User: What is the starting design, and how does it sit on its target?

Advisor: It is a 77-residue minibinder against a HEPN domain-containing protein from Verrucomicrobiota. All structures and binding effects here are computed, not measured in experiments.

Target: MFFAASDMEGIQTLAAKQMSYWMCQSKLAEALEKILKAELIRLGWLLEKTHDLQRLGGELQARGSDLAATVRPLCNALAEVYFSHRYPGFDLEEENWPELDGWVAQIAVLLTTVQGRLPPVVSE

Starting design: QSEKERRRYSLEELRRIAASAFLRLAQALLSGDSGRSNAELDDLVDELEDSFEELREEYEEEEEEEERERERRRRRR

The predicted pose of the binder on its target:
Amino acid sequence: MFFAASDMEGIQTLAAKQMSYWMCQSKLAEALEKILKAELIRLGWLLEKTHDLQRLGGELQARGSDLAATVRPLCNALAEVYFSHRYPGFDLEEENWPELDGWVAQIAVLLTTVQGRLPPVVSE
Amino acid sequence: QSEKERRRYSLEELRRIAASAFLRLAQALLSGDSGRSNAELDDLVDELEDSFEELREEYEEEEEEEERERERRRRRR
């Protein structure tokens, strides 16, 4: 019995696609983390080395940031990305590229917003 | 104003530098631009976070030491 090469290609293509999706999620989670830390520092937060997006989102809300309404759903959506990324197939959920594209758009807006809130760094 | 600014960074300056570096890294991650080494930005951010943590701990130790000195003076009085 001979399995067609297309069956193996299909399996490898699906695995590669899932890795690409998870890599995008991981980069979004990291970008969101850094944006949150920058805004929190602007608001007087003493920096903590953490990747806990839900904690960072909570700290942002506790300080009364107007960004909290946008940030909290993103934090919830991306909170477990670091764990899921380590074990392919452990948290094998359906890919949702429209949802990911929405996250990209929202996080890009957050970046621009926080960039505009920081005073420029004066160069000598 | 007595600023012997012998230290390279105040806590406020470190906050600004770190926040700027965080946003530069976030920008690089979102743009996918590999022309700016993400690894170099990661290292810079990590070094800034370590420096900030050390300064924060130093500040907290000074506060605790001042509290102990105030208590010692009260104890003798």

The binder's first helix lays Ala19, Phe22, Leu23, Ala26 and Leu30 along a largely nonpolar surface that includes target Ala31, Ile35, Ala38, Leu111 and Leu118. On its second helix, Phe52 meets target Leu47 in a loop, and Glu49 pairs with target Lys37. Each round is compared with the parent sequence, the best design up to that point.

User: What happens with binder Ala19 to Ile, Leu55 to Arg, Tyr59 to Ile and Arg70 to Ile?

Advisor: This variant is predicted to bind more tightly and becomes the parent sequence. Ile19 keeps alanine's contacts with target Ala38 and Leu118 and also reaches Ile41 and Arg42. The other positions make no lasting target contact, so fuller packing at 19 is the likeliest cause, though it is not isolated.

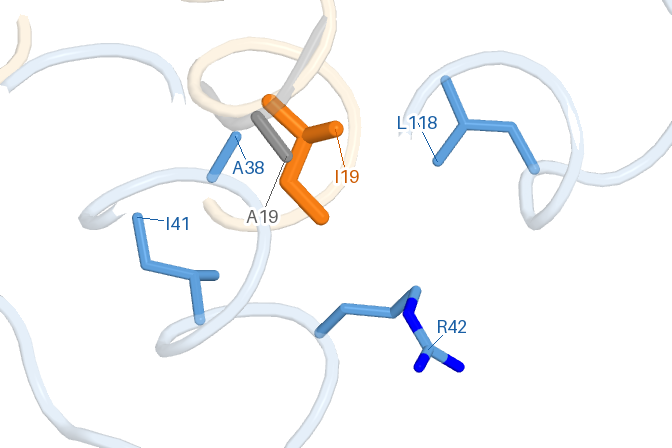
Ala19 to Ile beside target Ala38, Ile41, Arg42 and Leu118, with the old side chain gray, the new one orange and the target's residues blue. These views use one predicted model apiece and draw its polar contacts as dashes; the text follows the consensus of the predictions, so the two can differ.

User: And Leu11 to Met, Ile19 to Val, Phe52 to Leu and Arg56 to Leu?

Advisor: Predicted affinity is about the same, so the parent sequence stays. Val19 gives up target Arg42, Leu52 holds only target Leu47, and binder positions 11 and 56 largely let go of target Leu46. These peripheral contacts seem dispensable, although binder Glu53 now meets target Lys49 and may compensate.

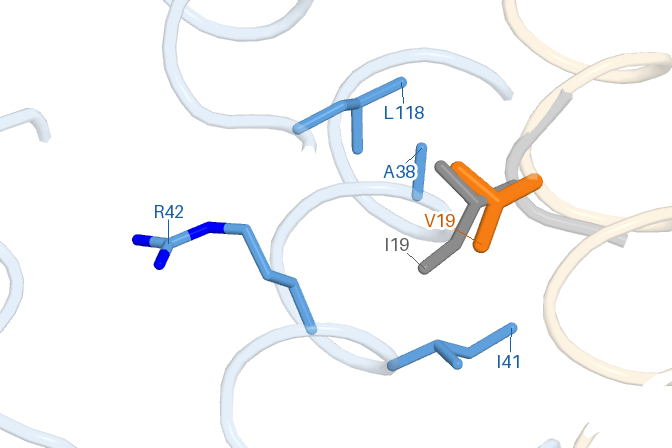
Ile19 to Val near target Ala38, Ile41, Arg42 and Leu118.

User: What about Leu11 to Ile with Arg56 to Tyr?

Advisor: The modelled interaction hardly changes, and neither is kept. Ile11 loses target Leu46, while Tyr56 rests against it as arginine did, suggesting that this contact needs no positive charge.

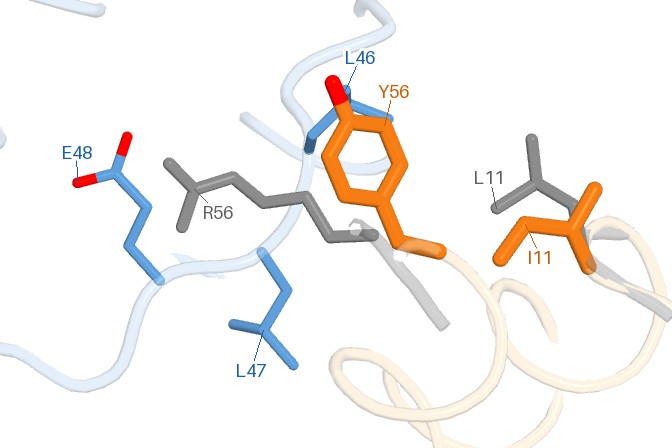
Arg56 to Tyr and Leu11 to Ile, with target Leu46, Leu47 and Glu48.

User: How do Ala26 to His and Phe52 to Val fare?

Advisor: They are expected to hurt severely and are dropped. No reliable bound structure emerges. Ala26 sits against target Ala31 and Ile35, where a histidine ring probably lacks room, but shrinking binder Phe52 could also cost packing on the target loop.

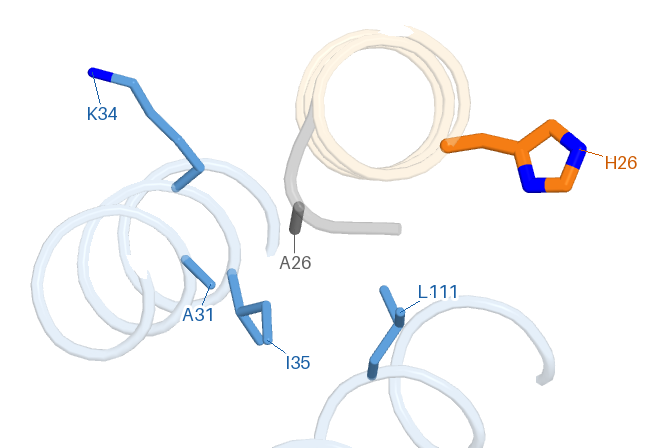
Ala26 to His, laid onto the parent sequence's pose, near target Ala31, Lys34, Ile35 and Leu111.

User: What does Leu30 to Ala do alone?

Advisor: Predicted affinity is far lower, so leucine stays. It covers target Ala31, Ile107, Ala108 and Leu111, whereas alanine makes no stable contact. Binder Phe22 and Leu23 also lose some packing, suggesting that Leu30 anchors the helix as well as burying its own patch.

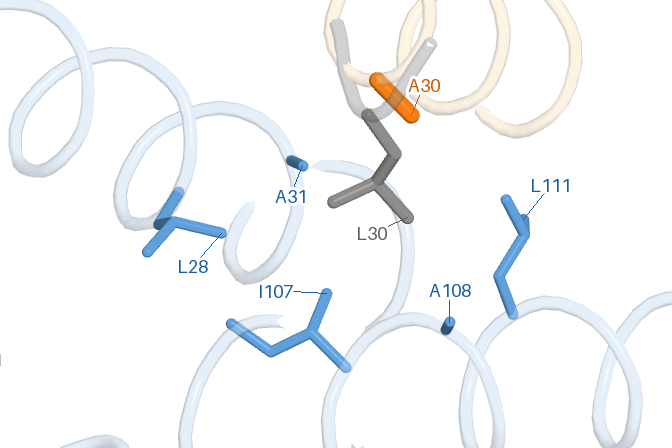
Leu30 to Ala with target Leu28, Ala31, Ile107, Ala108 and Leu111.

User: And Leu29 to Ile with Leu30 to Met?

Advisor: The pair is predicted to bind about as well and is not adopted. Ile29 meets the same target residues as before: Lys27, Glu30 and Ala31. Met30 keeps leucine's patch and extends to target Leu28 and Val104, while binder Leu23 loses some packing. A long nonpolar side chain seems sufficient at 30.

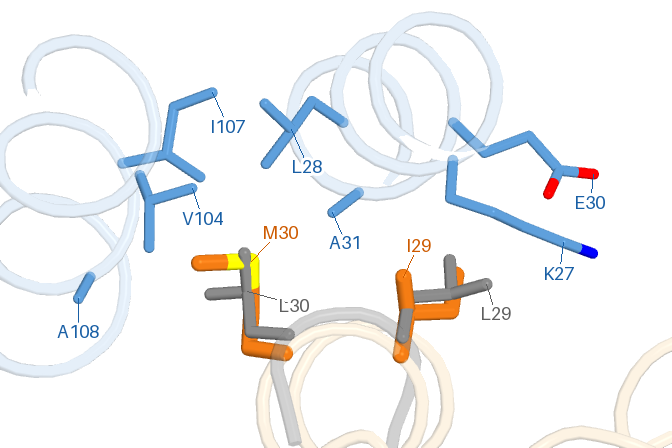
Leu30 to Met and Leu29 to Ile near target Lys27, Leu28, Glu30, Ala31, Val104 and Ile107.

User: What comes of Ile19 to Tyr and Glu53 to Tyr?

Advisor: Predicted affinity is essentially level, and the parent sequence stands. Tyr19 keeps target Ala38 but trades Ile41, Arg42 and Leu118 for Pro119 and Pro120. Tyr53 has no steady partner. New hydrogen bonds from binder Arg15 and Gln27 may offset packing lost by Leu23.

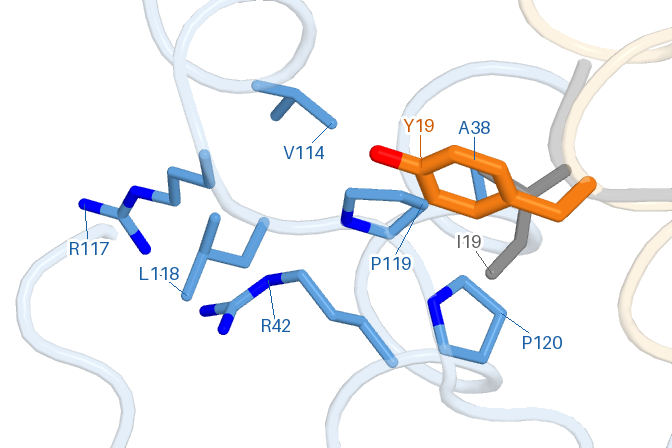
Ile19 to Tyr among target Ala38, Arg42, Leu118, Pro119 and Pro120.

User: What about Phe22 to Leu, Leu29 to Gln, Glu49 to Met and Phe52 to Lys?

Advisor: The set is predicted to bind much more weakly and is discarded. Its placement on the target is uncertain. It removes binder Glu49's salt bridges to target Lys34 and Lys37 and puts a charge where Phe52 met nonpolar residues, but no single substitution can be blamed.

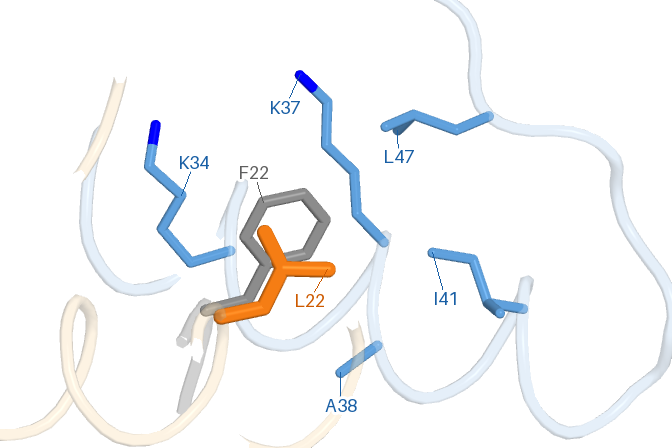
Phe22 to Leu with target Lys34, Lys37, Ala38, Ile41 and Leu47.

User: And Arg15 to Gln, Ala18 to His, Leu30 to Asn and Phe52 to Trp?

Advisor: The modelled interaction gets far weaker, so none carries forward. There is no dependable complex to inspect. A short, polar Asn30 is a poor match for target Ile107 and Leu111, in line with the alanine result, though the other substitutions may contribute.

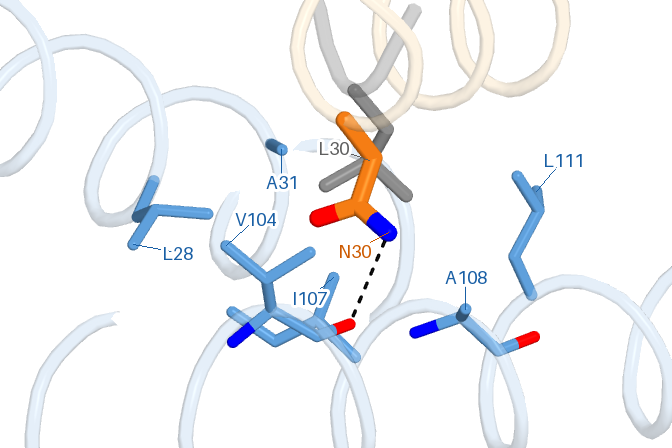
Leu30 to Asn near target Leu28, Ala31, Val104, Ile107, Ala108 and Leu111.

User: How does Phe22 to Ile with Arg56 to Asn turn out?

Advisor: It is predicted to bind much worse and is set aside. Phe22 spans target Lys34, Lys37, Ala38, Ile41 and Leu47, but Ile22 retains only Lys34. Binder Leu23 and Ala26 also lose target Ile35. Asn56 still touches target Leu46, so position 22 is the stronger suspect, without being isolated.

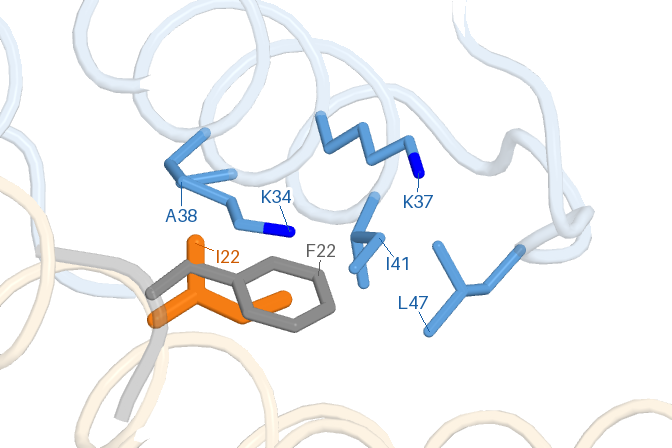
Phe22 to Ile beside target Lys34, Lys37, Ala38, Ile41 and Leu47.

User: What about Gln27 to Ala and Leu29 to Arg?

Advisor: These are expected to help, and both enter the parent sequence. Arg29 keeps packing against target Lys27 and Glu30 and adds a salt bridge to Glu30, while binder Asp42 no longer sits close to that like charge. Ala27 only grazes target Leu111, which glutamine rested on. Better charge matching is plausible, but either substitution could be responsible.

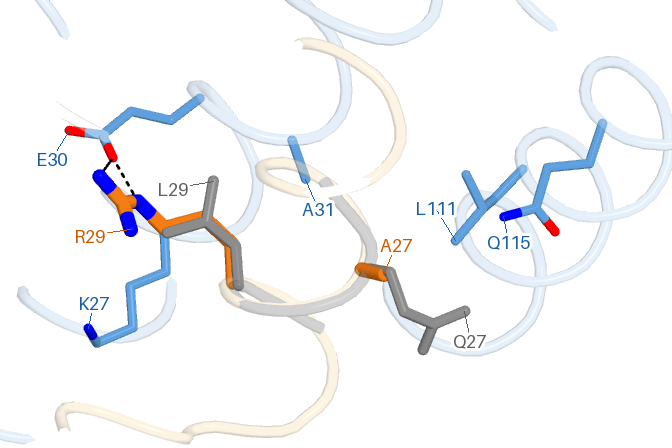
Leu29 to Arg and Gln27 to Ala, with target Lys27, Glu30, Ala31, Leu111 and Gln115.

User: And Arg15 to His with Ala26 to Glu?

Advisor: Predicted affinity is much lower, and both are rejected. No convincing binding arrangement appears. Glu26 would push a larger, charged group against target Ala31 and Ile35, although replacing binder Arg15, which lies on target Ile41, may matter too.

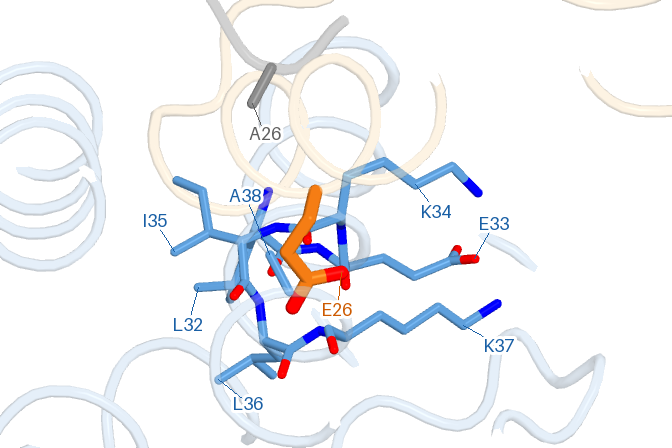
Ala26 to Glu, laid onto the parent sequence's pose, near target Lys34, Ile35 and Ala38.

User: What does Phe22 to Leu do on its own?

Advisor: It is predicted to bind better and joins the parent sequence. Leu22 keeps target Lys34, Lys37 and Ala38 while releasing Ile41 and Leu47, and binder Glu49 no longer sits near the like-charged target Glu33. Lost packing does not explain a gain; perhaps leucine lets the helix settle more comfortably. Isoleucine, which branches nearer the backbone, may not fit the same way. The earlier set containing Leu22 probably suffered from its other substitutions.

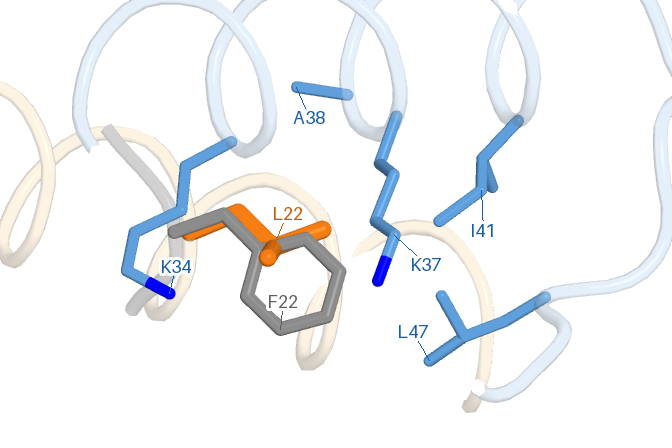
Phe22 to Leu against target Lys34, Lys37, Ala38, Ile41 and Leu47.

User: What about Arg24 to Ser?

Advisor: No real change in affinity is predicted, and arginine stays. Neither side chain has a lasting target contact, consistent with a position outside the interface.

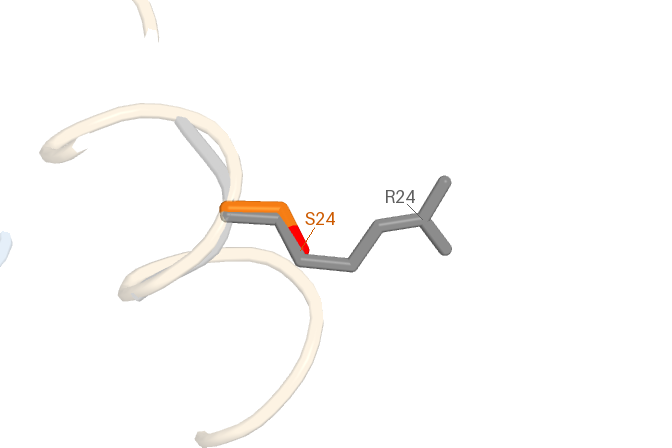
Arg24 to Ser, with no target residue close enough to be drawn.

User: And Leu23 to Phe with Val45 to Ala?

Advisor: The modelled interaction gets weaker, so the parent sequence is retained. Phe23 meets the same target residues as leucine: Ala38, Leu111, Val114, Gln115 and Leu118. Ala45 loses only a marginal contact with target Leu47. The contacts leave the drop unexplained, though the rigid ring may fit less well.

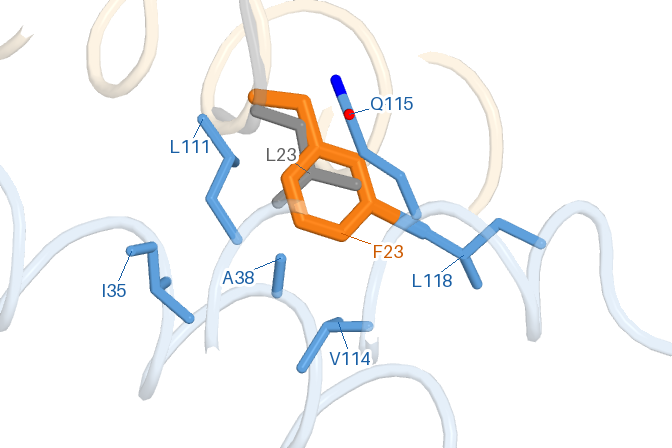
Leu23 to Phe among target Ile35, Ala38, Leu111, Val114, Gln115 and Leu118.

User: How about Arg15 to His, Leu22 to Ile, Val45 to Leu and Glu49 to Asp?

Advisor: Together they are expected to hurt greatly, and none is kept. The binder finds no well-defined position. Ile22 and His15 each appear in an earlier variant with far lower predicted affinity, and the shorter Asp49 might not reach target Lys49. Their shares cannot be separated.

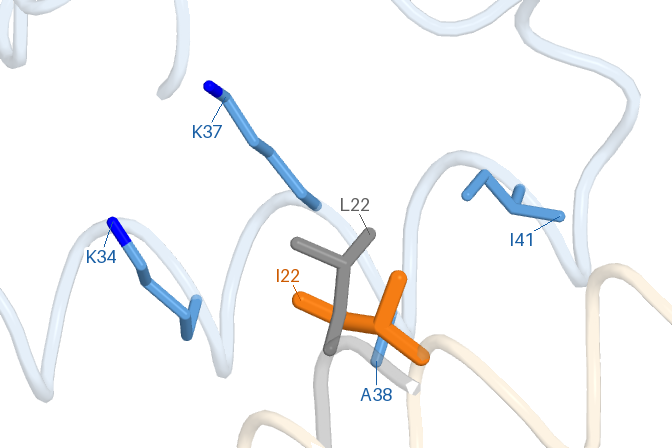
Leu22 to Ile near target Lys34, Lys37, Ala38 and Ile41.

User: What happens with Ser51 to Val?

Advisor: Predicted binding is about unchanged, so serine remains. Neither residue engages the target, and small gains elsewhere, such as binder Ile59 meeting target Leu46, bring no evident benefit.

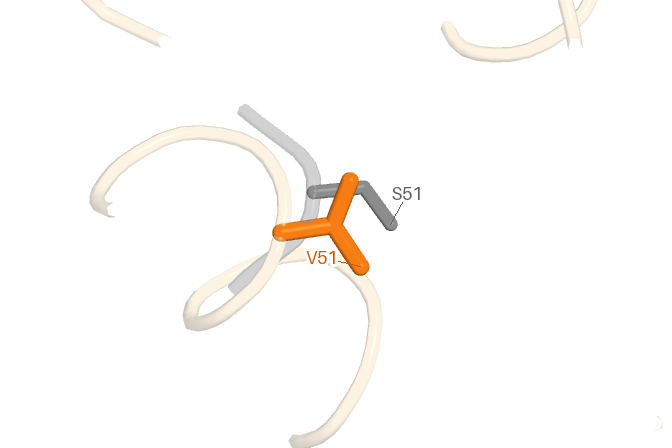
Ser51 to Val, with no target residue near enough to be drawn.

User: And Leu48 to Met with Arg56 to Gln?

Advisor: This variant is predicted to bind far more weakly and is dropped. The contacts do not show why: Met48 skims target Leu47 as leucine did, and Gln56 still lies on target Leu46. Leu48 might support the packing between the binder's helices, or position 56 might disfavor amides, since leucine and tyrosine are tolerated there.

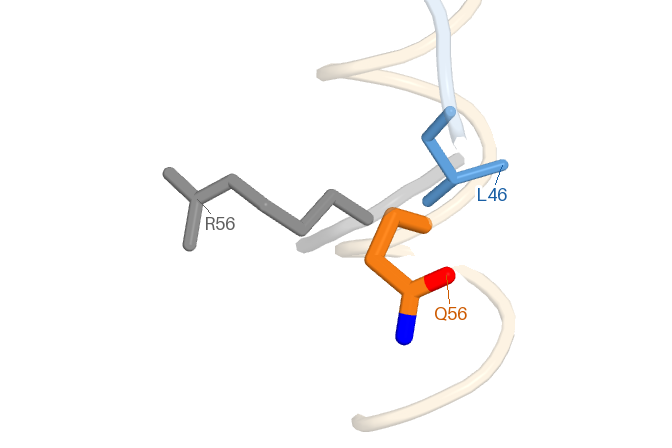
Arg56 to Gln beside target Leu46.

User: What about Arg29 to Glu and Ile59 to Met?

Advisor: Predicted affinity is about the same, and the parent sequence stays. Glu29 still packs against target Glu30 and Ala31, but the salt bridge to Glu30 becomes a like-charge approach, while arginine's own like-charge approach to target Lys34 disappears. Met59, like isoleucine, only brushes target Leu46. The charge effects may cancel, and the salt bridge looks inessential.

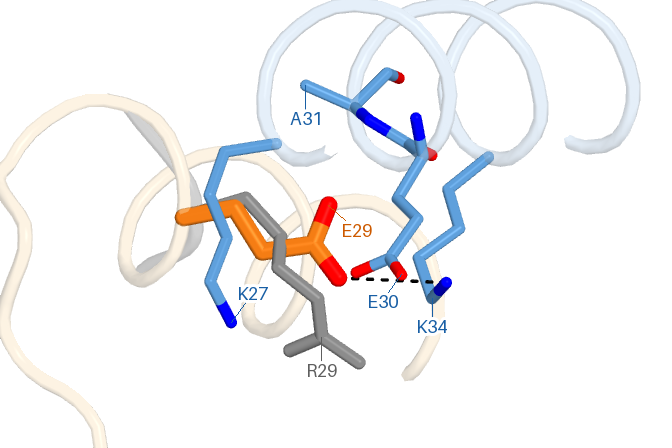
Arg29 to Glu with target Lys27, Glu30, Ala31 and Lys34.

User: Which design is best overall?

Advisor: The best combines Ala19 to Ile, Phe22 to Leu, Gln27 to Ala, Leu29 to Arg, Leu55 to Arg, Tyr59 to Ile and Arg70 to Ile. It is predicted to bind far more tightly than the starting design, with a confidently modelled interface.

Final design: QSEKERRRYSLEELRRIAISALLRLAAARLSGDSGRSNAELDDLVDELEDSFEERREEIEEEEEEEEREIERRRRRR

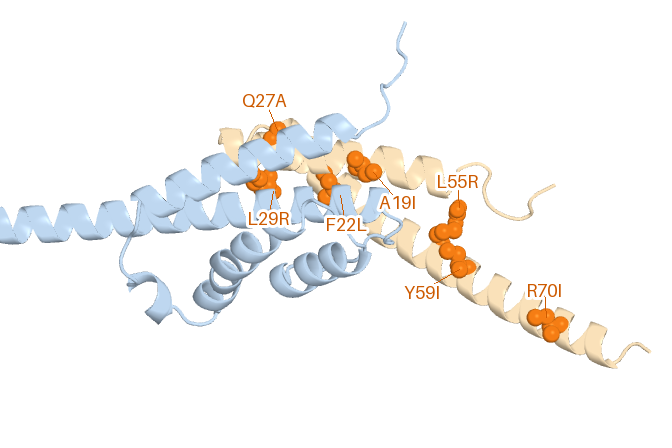
The whole final complex, with the target pale blue, the binder pale orange and side chains that differ from the start as orange spheres.

User: What does this target want from a binder?

Advisor: The predictions favor a helix with a well-fitted nonpolar face at binder positions 19, 22, 23, 26 and 30. Position 30 needs a long nonpolar side chain, leucine or methionine, over target Ala31, Ile107 and Leu111. Position 22 favors leucine over phenylalanine against target Lys34, Lys37 and Ala38. These preferences have support from single substitutions.

The rest is inferred from combinations. The predictions favor a small Ala26 against target Ala31 and Ile35, and Leu23 against target Leu111, Val114 and Leu118. Ile19 suits the space by target Ala38 and Ile41, with valine and tyrosine tolerated. Position 29 accepts nonpolar residues or either charge. Around this core, binder Arg15 lies on target Ile41, while Glu49, Phe52 and Arg56 meet the target loop from Leu46 to Lys49.

The predictions argue against short side chains at 30 and, less directly, bulky or charged ones at 26, isoleucine at 22 and phenylalanine at 23. Replacing Arg15, Leu48 or Glu49, or putting an amide at 56, also calls for caution, since every such variant has much lower predicted affinity, although each carries other substitutions too.